Biochemist: The target is a helix-turn-helix transcriptional regulator from Enterococcus cecorum: MNGYQKLKELRESKGLSIEEMAKLLGRTPKTYKRIEDGITLITGYNFLKRIKENFPDFDMNELYKS

The starting antibody Fv, numbered sequentially along each chain, is: VH: EVQLQQSGAELVKAGASVKLSCPASGLTYSVELIHWVKQRPEQGLEWIGRIVPVLGSIKFDPKFQGKATITADTSSNTAYLQLSSLTSEDTAVYYCAREGGTSLGYWGQGTTLTVSS VL: DIQMTQSSSSFSVSLGDRVTITCKATEDVRNYLAWYQQKPGSAPRLLISGASKLETGVPSRFSGSGSGKDYTLSITSLQTEDVATYYCQQSKKFPLTFGGGTKLEIK

The two are predicted to dock like this:
């Protein structure tokens, strides 16, 4: 399971919609969905920081698995 | 040290409503997911639902649709469980629990609700 | 809904025993599985998250294993303080569901 699939799995485990997750992570729903689908790379410091801030127990190393 | 202090025991007549409270941690550096769990006397644990207070996002077990309402007040950092049209089947201990990861790591002490006729 | 089944409702056990409690899901829960300990009069206590991650402060004699639909909680040297009811819980799919519980009793 790659890092984008792990991000989707995190969202679904919390019962959050794409729109709700995008709001938490500071993205538009369209941009967040492209990230979750692996179309747009996970590269921004502020995006990663928001993941850590909102989900402190999530293992950030999972985002780098291929 | 995070501790969820739930409201005290309630004795309520059948047919009435009750509103149970659970102070959220109030910490602003992570999203809080506050869950409610029911345990009838000598029974197992039953998940009622959860709220994400910062979003107002609610999920609940369809079995509690029409019975339970989950709300939160972000100004007081408190989550609430309201139960309506009380019957003897609602007599139980109600726990609130905070999710920080994939599991319920922090639990309140429980509120005992007794529904009398 | 994903139903969680704990095959035994109670075990009679002796101090020092190895005890294994099983939990079976009706669907693959992809290790979104937790174990809780509950003593009479107290709230449940989280022991294991993610099927196998031992929570802080939980004695190392506790361990979790399994995958897919089948999960186990093991206690390698039962102590008196381990007498409790143990619940599994899946968090893969809403609604969240608990197993029926397994109560340990000393012989």

Structural biologist: All the structures and outcomes here are computed predictions, unverified by measurement.

Biochemist: What does heavy Y29D + light Y32L do?

Structural biologist: It gives a predicted loss. Light Tyr32 in CDR-L1 hydrogen-bonds to target Glu9 and rests against Glu9 and Ser13; leucine, shorter and without a donor, keeps none of this. Heavy position 29 only grazes the target either way, so the missing tyrosine on the light chain is the likelier cause.

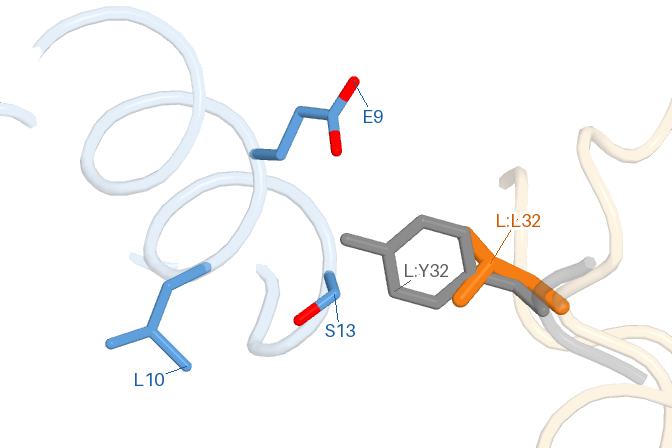
Light Y32L beside target Glu9, Leu10 and Ser13, with the old side chain gray, the new one orange and target residues blue. Dashes in these pictures mark polar contacts in a single prediction; a bond that most other predictions lack is treated as absent in the text.

Biochemist: And heavy L55F + light F94L?

Structural biologist: The modelled interaction gets much stronger, and this variant becomes the reference. In CDR-H2, heavy Phe55 keeps leucine's contacts with target Glu20 and Leu24 and adds Lys23. In CDR-L3, light Leu94 sits more loosely against target Lys14 and Gly15 than phenylalanine does. The heavy Val31 backbone also gains a hydrogen bond to target Asn54. Neither mutation can be credited alone.

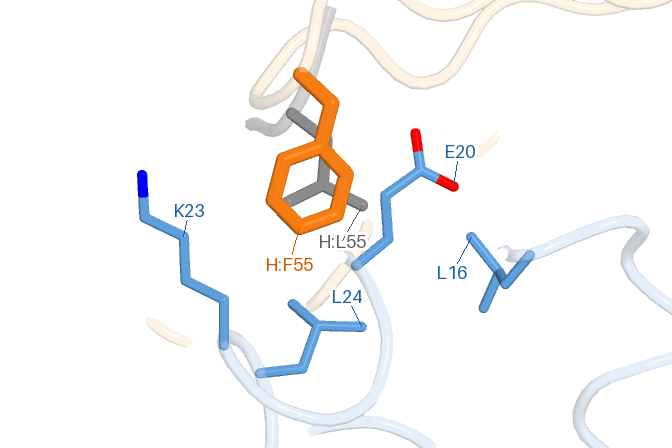
Heavy L55F with target Leu16, Glu20, Lys23 and Leu24.

Biochemist: What about heavy F55W + G100K?

Structural biologist: A predicted loss. Heavy Trp55 gives up target Lys23 despite its larger ring, and heavy Lys100 in CDR-H3 merely brushes target Asp57, forming no salt bridge. The bond to target Asn54 goes too. Added bulk at either site may disturb the fit.

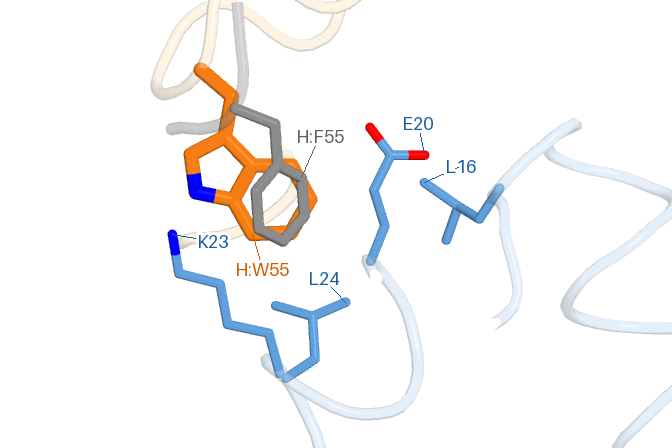
Heavy F55W with target Leu16, Glu20, Lys23 and Leu24.

Biochemist: How does light Y32W + E55Q fare?

Structural biologist: It brings a predicted gain and is the new reference. Light Trp32 still donates a hydrogen bond to target Glu9, while its broader ring reaches the hydrophobic Leu10 and Phe58. Light Gln55 only skims target Asp57, but removes a negative charge nearby. Heavy Gly100 gains a backbone-to-backbone hydrogen bond with Asp57, although light Lys53 loses its salt bridge there. Both mutations may contribute.

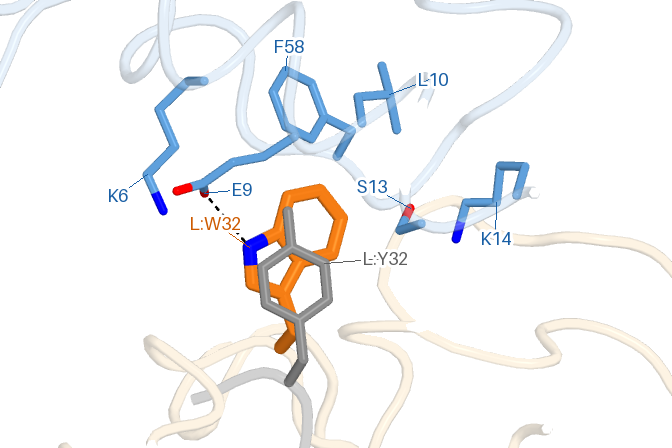
Light Y32W with target Lys6, Glu9, Leu10, Ser13, Lys14 and Phe58.

Biochemist: What happens with heavy G100S + G105A?

Structural biologist: The modelled interaction gets weaker. Heavy Ser100 keeps the backbone bond to target Asp57 and even adds another hydrogen bond, while heavy position 105 stays clear of the target. The contacts don't explain the loss; perhaps the loop needs glycine's conformational freedom.

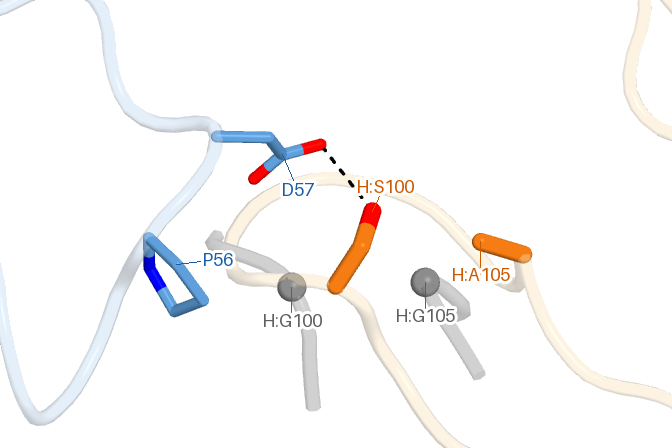
Heavy G100S + G105A with target Pro56 and Asp57.

Biochemist: And heavy S57T + G100P?

Structural biologist: This is a predicted loss. Heavy Thr57 preserves serine's hydrogen bond to target Glu20 and adds some packing. Heavy Pro100, however, loses the backbone bond to target Asp57. Proline has no amide hydrogen and restricts the backbone, making it the likelier culprit.

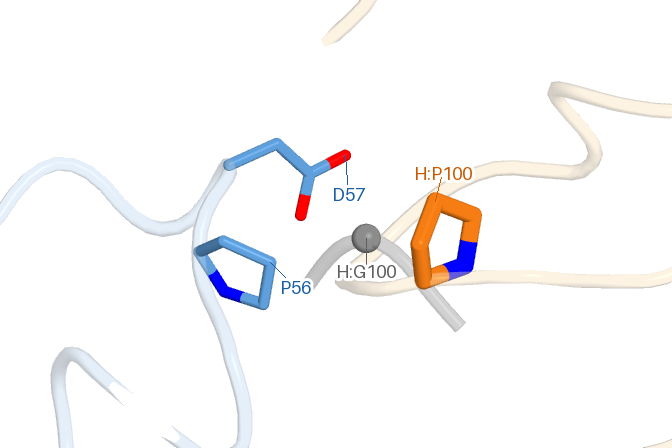
Heavy G100P with target Pro56 and Asp57.

Biochemist: What comes of heavy V52L + G101V?

Structural biologist: A large predicted loss. Heavy position 52 makes only glancing contact before and after. Heavy Val101 keeps its backbone bond to target Lys14 and presses against Asp57 and Phe58, but neighboring heavy Gly100 loses its bond to Asp57. A branched side chain may crowd this closely fitted loop.

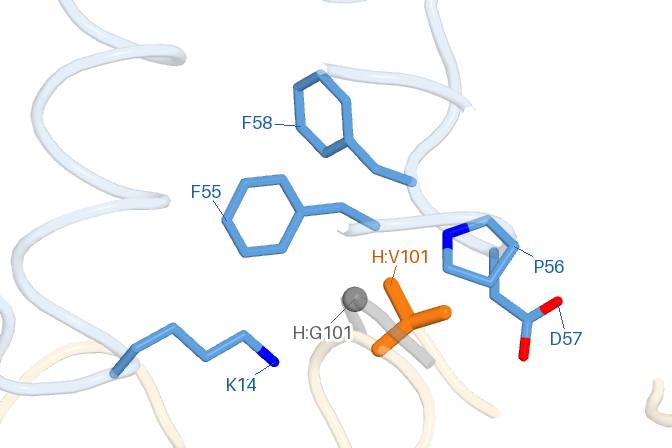
Heavy G101V with target Lys14, Phe55, Pro56, Asp57 and Phe58.

Biochemist: What about heavy F55L + K59Y?

Structural biologist: The modelled interaction gets stronger, making this the reference. The restored heavy Leu55 touches target Glu20 and Lys23 but not Leu24, and heavy Tyr59 drops lysine's contact with target Gly15. Meanwhile, light Lys92 gains a salt bridge to target Glu9. The benefit may be indirect, and a ring at heavy 55 appears dispensable.

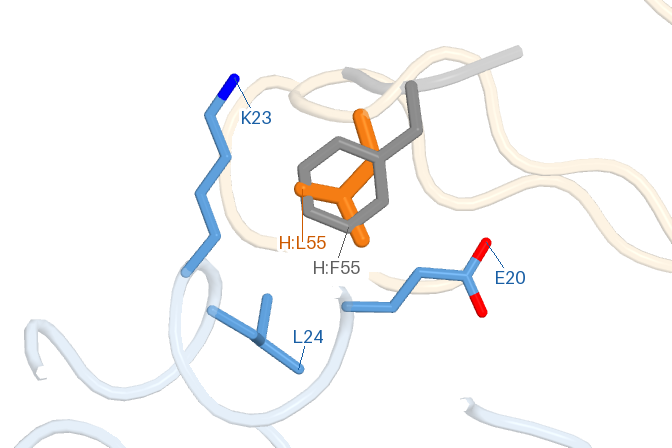
Heavy F55L with target Glu20, Lys23 and Leu24.

Biochemist: How does heavy G100W + light R30M turn out?

Structural biologist: The predicted loss is large, and the pose shifts. Light Arg30, though close to the positive target Lys6, forms a salt bridge with Glu9 that neutral methionine cannot. Heavy Trp100 lies against target Asp57 but loses the backbone bond, and heavy Thr102 loses its bonds to Asp57 as well. Either mutation could be responsible.

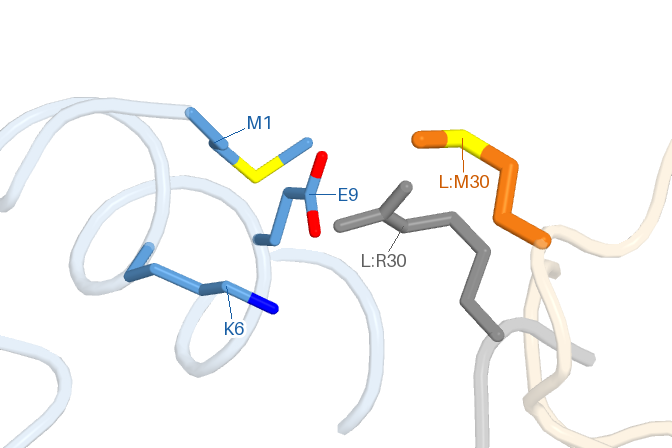
Light R30M with target Met1, Lys6 and Glu9.

Biochemist: And heavy E32Y + G101S?

Structural biologist: The prediction is essentially unchanged. Heavy Tyr32 in CDR-H1 makes firmer contact with target Glu53. Heavy Ser101 retains the backbone bond to target Lys14 and adds packing with Phe55, Asp57 and Phe58, while heavy Leu33 slips off Lys14. A small side chain seems tolerable at heavy 101 here.

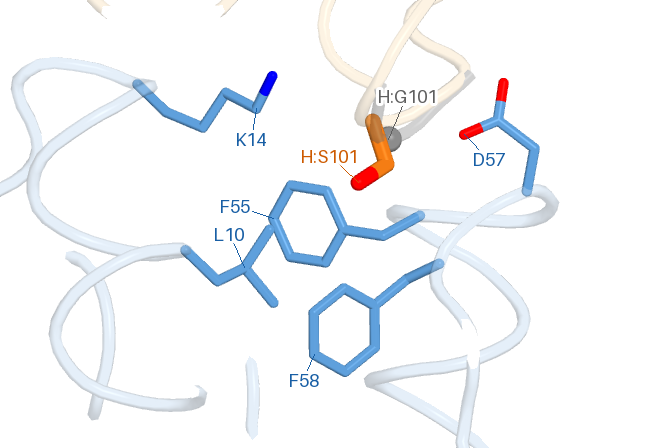
Heavy G101S with target Leu10, Lys14, Phe55, Asp57 and Phe58.

Biochemist: What does heavy R98H + light L94R do?

Structural biologist: It makes the modelled interaction much weaker and shifts the pose. Heavy Arg98 hydrogen-bonds to the backbone of target Glu53, which the shorter histidine fails to reach. Light Leu94 lies against target Lys14, whereas arginine moves to Gly15, possibly avoiding the like charge. Heavy Gly100 and Thr102 also lose their backbone bonds to target Asp57.

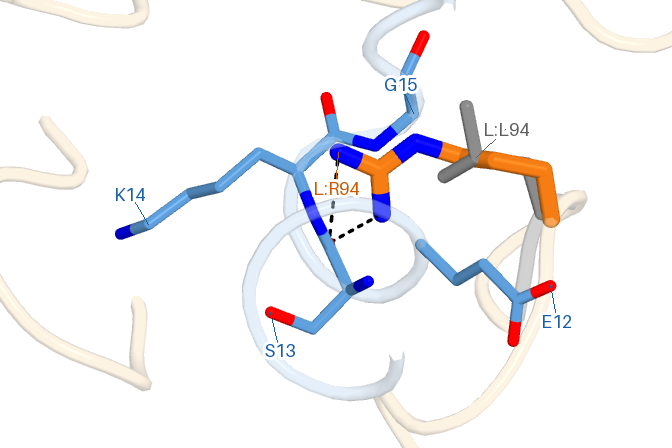
Light L94R with target Glu12, Ser13, Lys14 and Gly15, the old binder laid onto the new pose.

Biochemist: What about heavy V52I + light S49N?

Structural biologist: The result is a predicted loss. Light Ser49, a framework residue, sits against target Asp57, and asparagine makes looser contact. Heavy Ile52 only grazes target Leu16, but heavy Arg50 loses its bond to the target Gly15 backbone and heavy Ser57 its bond to Glu20. The extra bulk may displace CDR-H2.

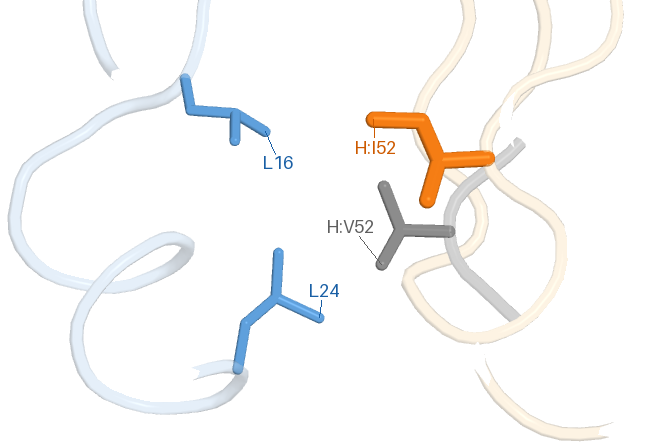
Heavy V52I with target Leu16 and Leu24.

Biochemist: And heavy G101S + light W32Y?

Structural biologist: There is a large predicted loss, with a shifted pose. Light Tyr32 keeps the bond to target Glu9 but gives up Leu10 and Phe58. Heavy Ser101 gains a backbone bond to target Asp57, while heavy Gly100 and Thr102 lose theirs. Since G101S is tolerated alongside heavy E32Y, losing tryptophan probably matters more.

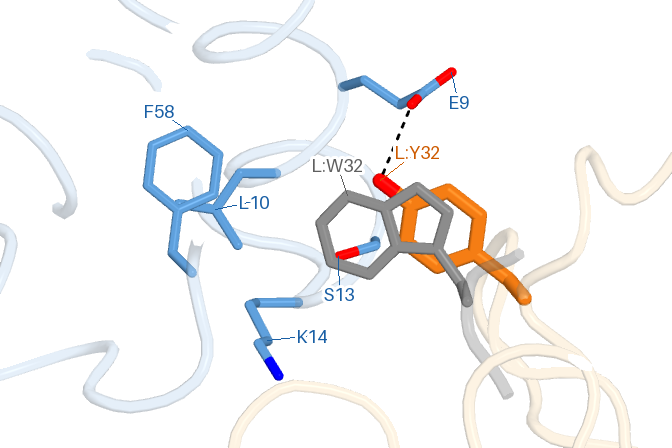
Light W32Y with target Glu9, Leu10, Ser13, Lys14 and Phe58.

Biochemist: How does heavy E32N + light K92R compare?

Structural biologist: The modelled interaction stays about level. Light Arg92 maintains lysine's salt bridge to target Glu9, suggesting either positive residue serves. Heavy Asn32 turns a faint contact into a hydrogen bond with the target Glu53 backbone, without evident benefit.

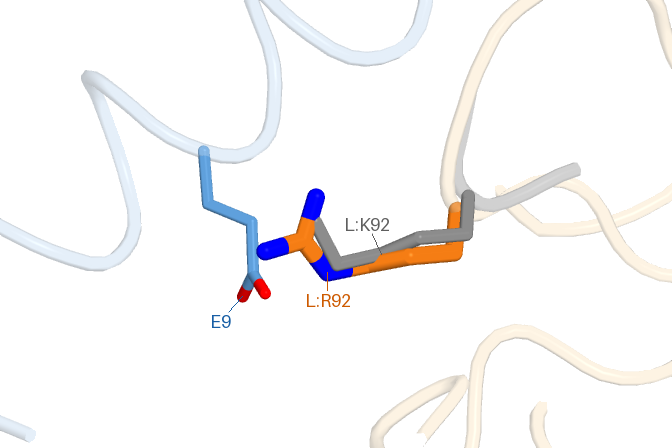
Light K92R with target Glu9.

Biochemist: What happens with heavy E32H + R50D?

Structural biologist: A large predicted loss, and the complex can no longer be placed reliably. In the reference, heavy Arg50 donates hydrogen bonds to the backbone of target Lys14 and Gly15; aspartate is short and would repel those carbonyl oxygens. Heavy position 32 accepts other replacements, so suspicion falls on R50D.

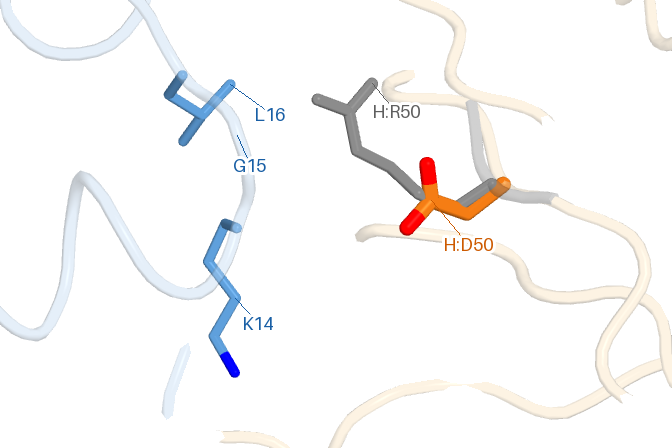
Heavy R50D with target Lys14, Gly15 and Leu16, the variant laid onto the reference pose.

Biochemist: And heavy V54T + light K93R?

Structural biologist: No real change is predicted. Heavy Thr54 loses valine's slight touch on target Leu24, and light position 93 just skims target Ser13 with either residue. Both mutations are conservative and peripheral, which probably explains the indifference.

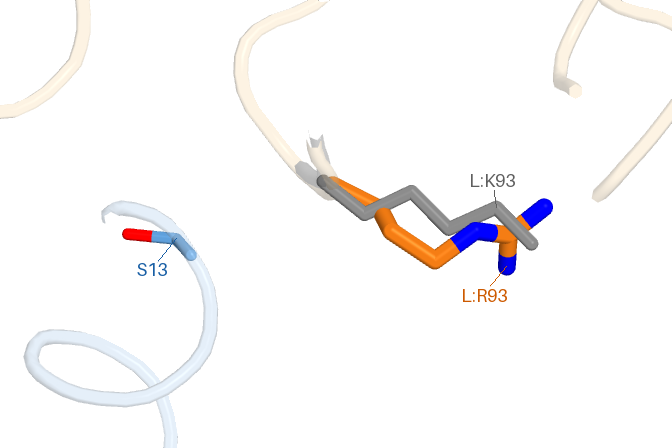
Light K93R with target Ser13.

Biochemist: What about heavy L33V + R50G?

Structural biologist: The modelled interaction gets far weaker, leaving no trustworthy pose. Valine shortens heavy Leu33, which lies against target Lys14, and glycine removes the side chain bonding to the Lys14 and Gly15 backbone. Both variants lacking heavy Arg50 lose a dependable pose, suggesting it is an anchor, though neither isolates it.

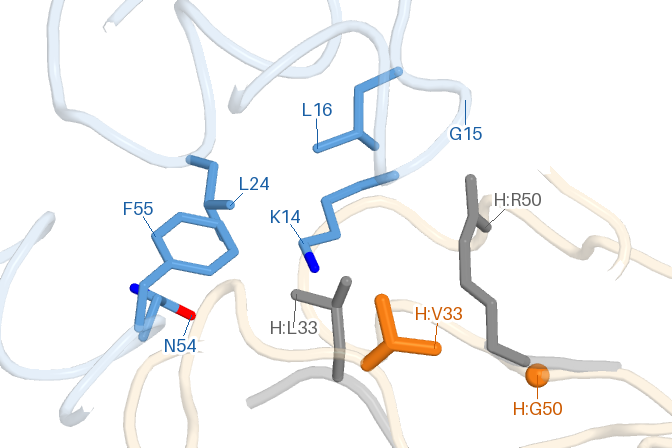
Heavy L33V + R50G with target Lys14, Gly15, Leu16, Leu24, Asn54 and Phe55, the variant laid onto the reference pose.

Biochemist: And heavy V54D + R98Y?

Structural biologist: That pair gives a predicted loss. Heavy Tyr98 trades arginine's bond to the target Glu53 backbone for a faint touch on Pro56, and heavy Ser103 loses its bond to target Asp57. Heavy Asp54 makes no lasting contact. As with histidine, losing arginine's long reach plausibly hurts.

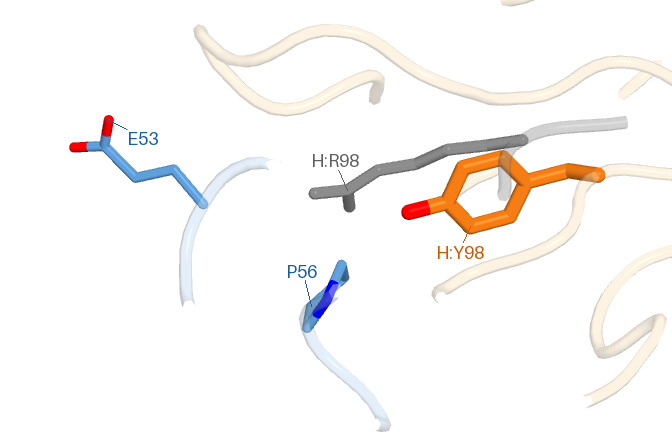
Heavy R98Y with target Glu53 and Pro56.

Biochemist: Which design comes out best overall?

Structural biologist: The reference established by heavy F55L + K59Y. Relative to the start it carries heavy K59Y and light Y32W + E55Q + F94L, with a large predicted gain and a confidently modelled interface.

Its sequence is: VH: EVQLQQSGAELVKAGASVKLSCPASGLTYSVELIHWVKQRPEQGLEWIGRIVPVLGSIYFDPKFQGKATITADTSSNTAYLQLSSLTSEDTAVYYCAREGGTSLGYWGQGTTLTVSS VL: DIQMTQSSSSFSVSLGDRVTITCKATEDVRNWLAWYQQKPGSAPRLLISGASKLQTGVPSRFSGSGSGKDYTLSITSLQTEDVATYYCQQSKKLPLTFGGGTKLEIK

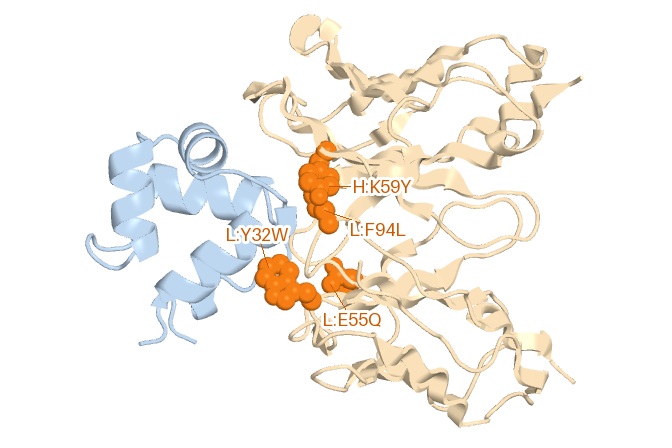
The whole final complex, target pale blue and binder pale orange, with side chains that differ from the start as orange spheres.

Biochemist: So what does this target want from a binder?

Structural biologist: The predictions favor surrounding target Lys14, with heavy Arg50 bonding to its backbone and that of Gly15, heavy Glu99 pairing with its charge, and leucines at heavy 33 and light 94 lying against it. At target Glu9 they favor positive residues at light 30 and 92, plus light Trp32, which combines a hydrogen bond with hydrophobic packing on target Leu10 and Phe58.

Target Asp57 suits a compact, polar CDR-H3, with heavy Gly100, Thr102 and Ser103 supplying hydrogen bonds and a small residue at heavy 101. Heavy Arg98 holds the target Glu53 backbone, while a hydroxyl at heavy 57 and leucine or phenylalanine at heavy 55 meet target Glu20.

They disfavor replacing heavy Arg50, Arg98 or Gly100, shrinking light Trp32, enlarging heavy Val52, or putting a positive charge at light 94. Most of these judgments rest on paired mutations, and extra contacts alone do not reliably bring a predicted gain.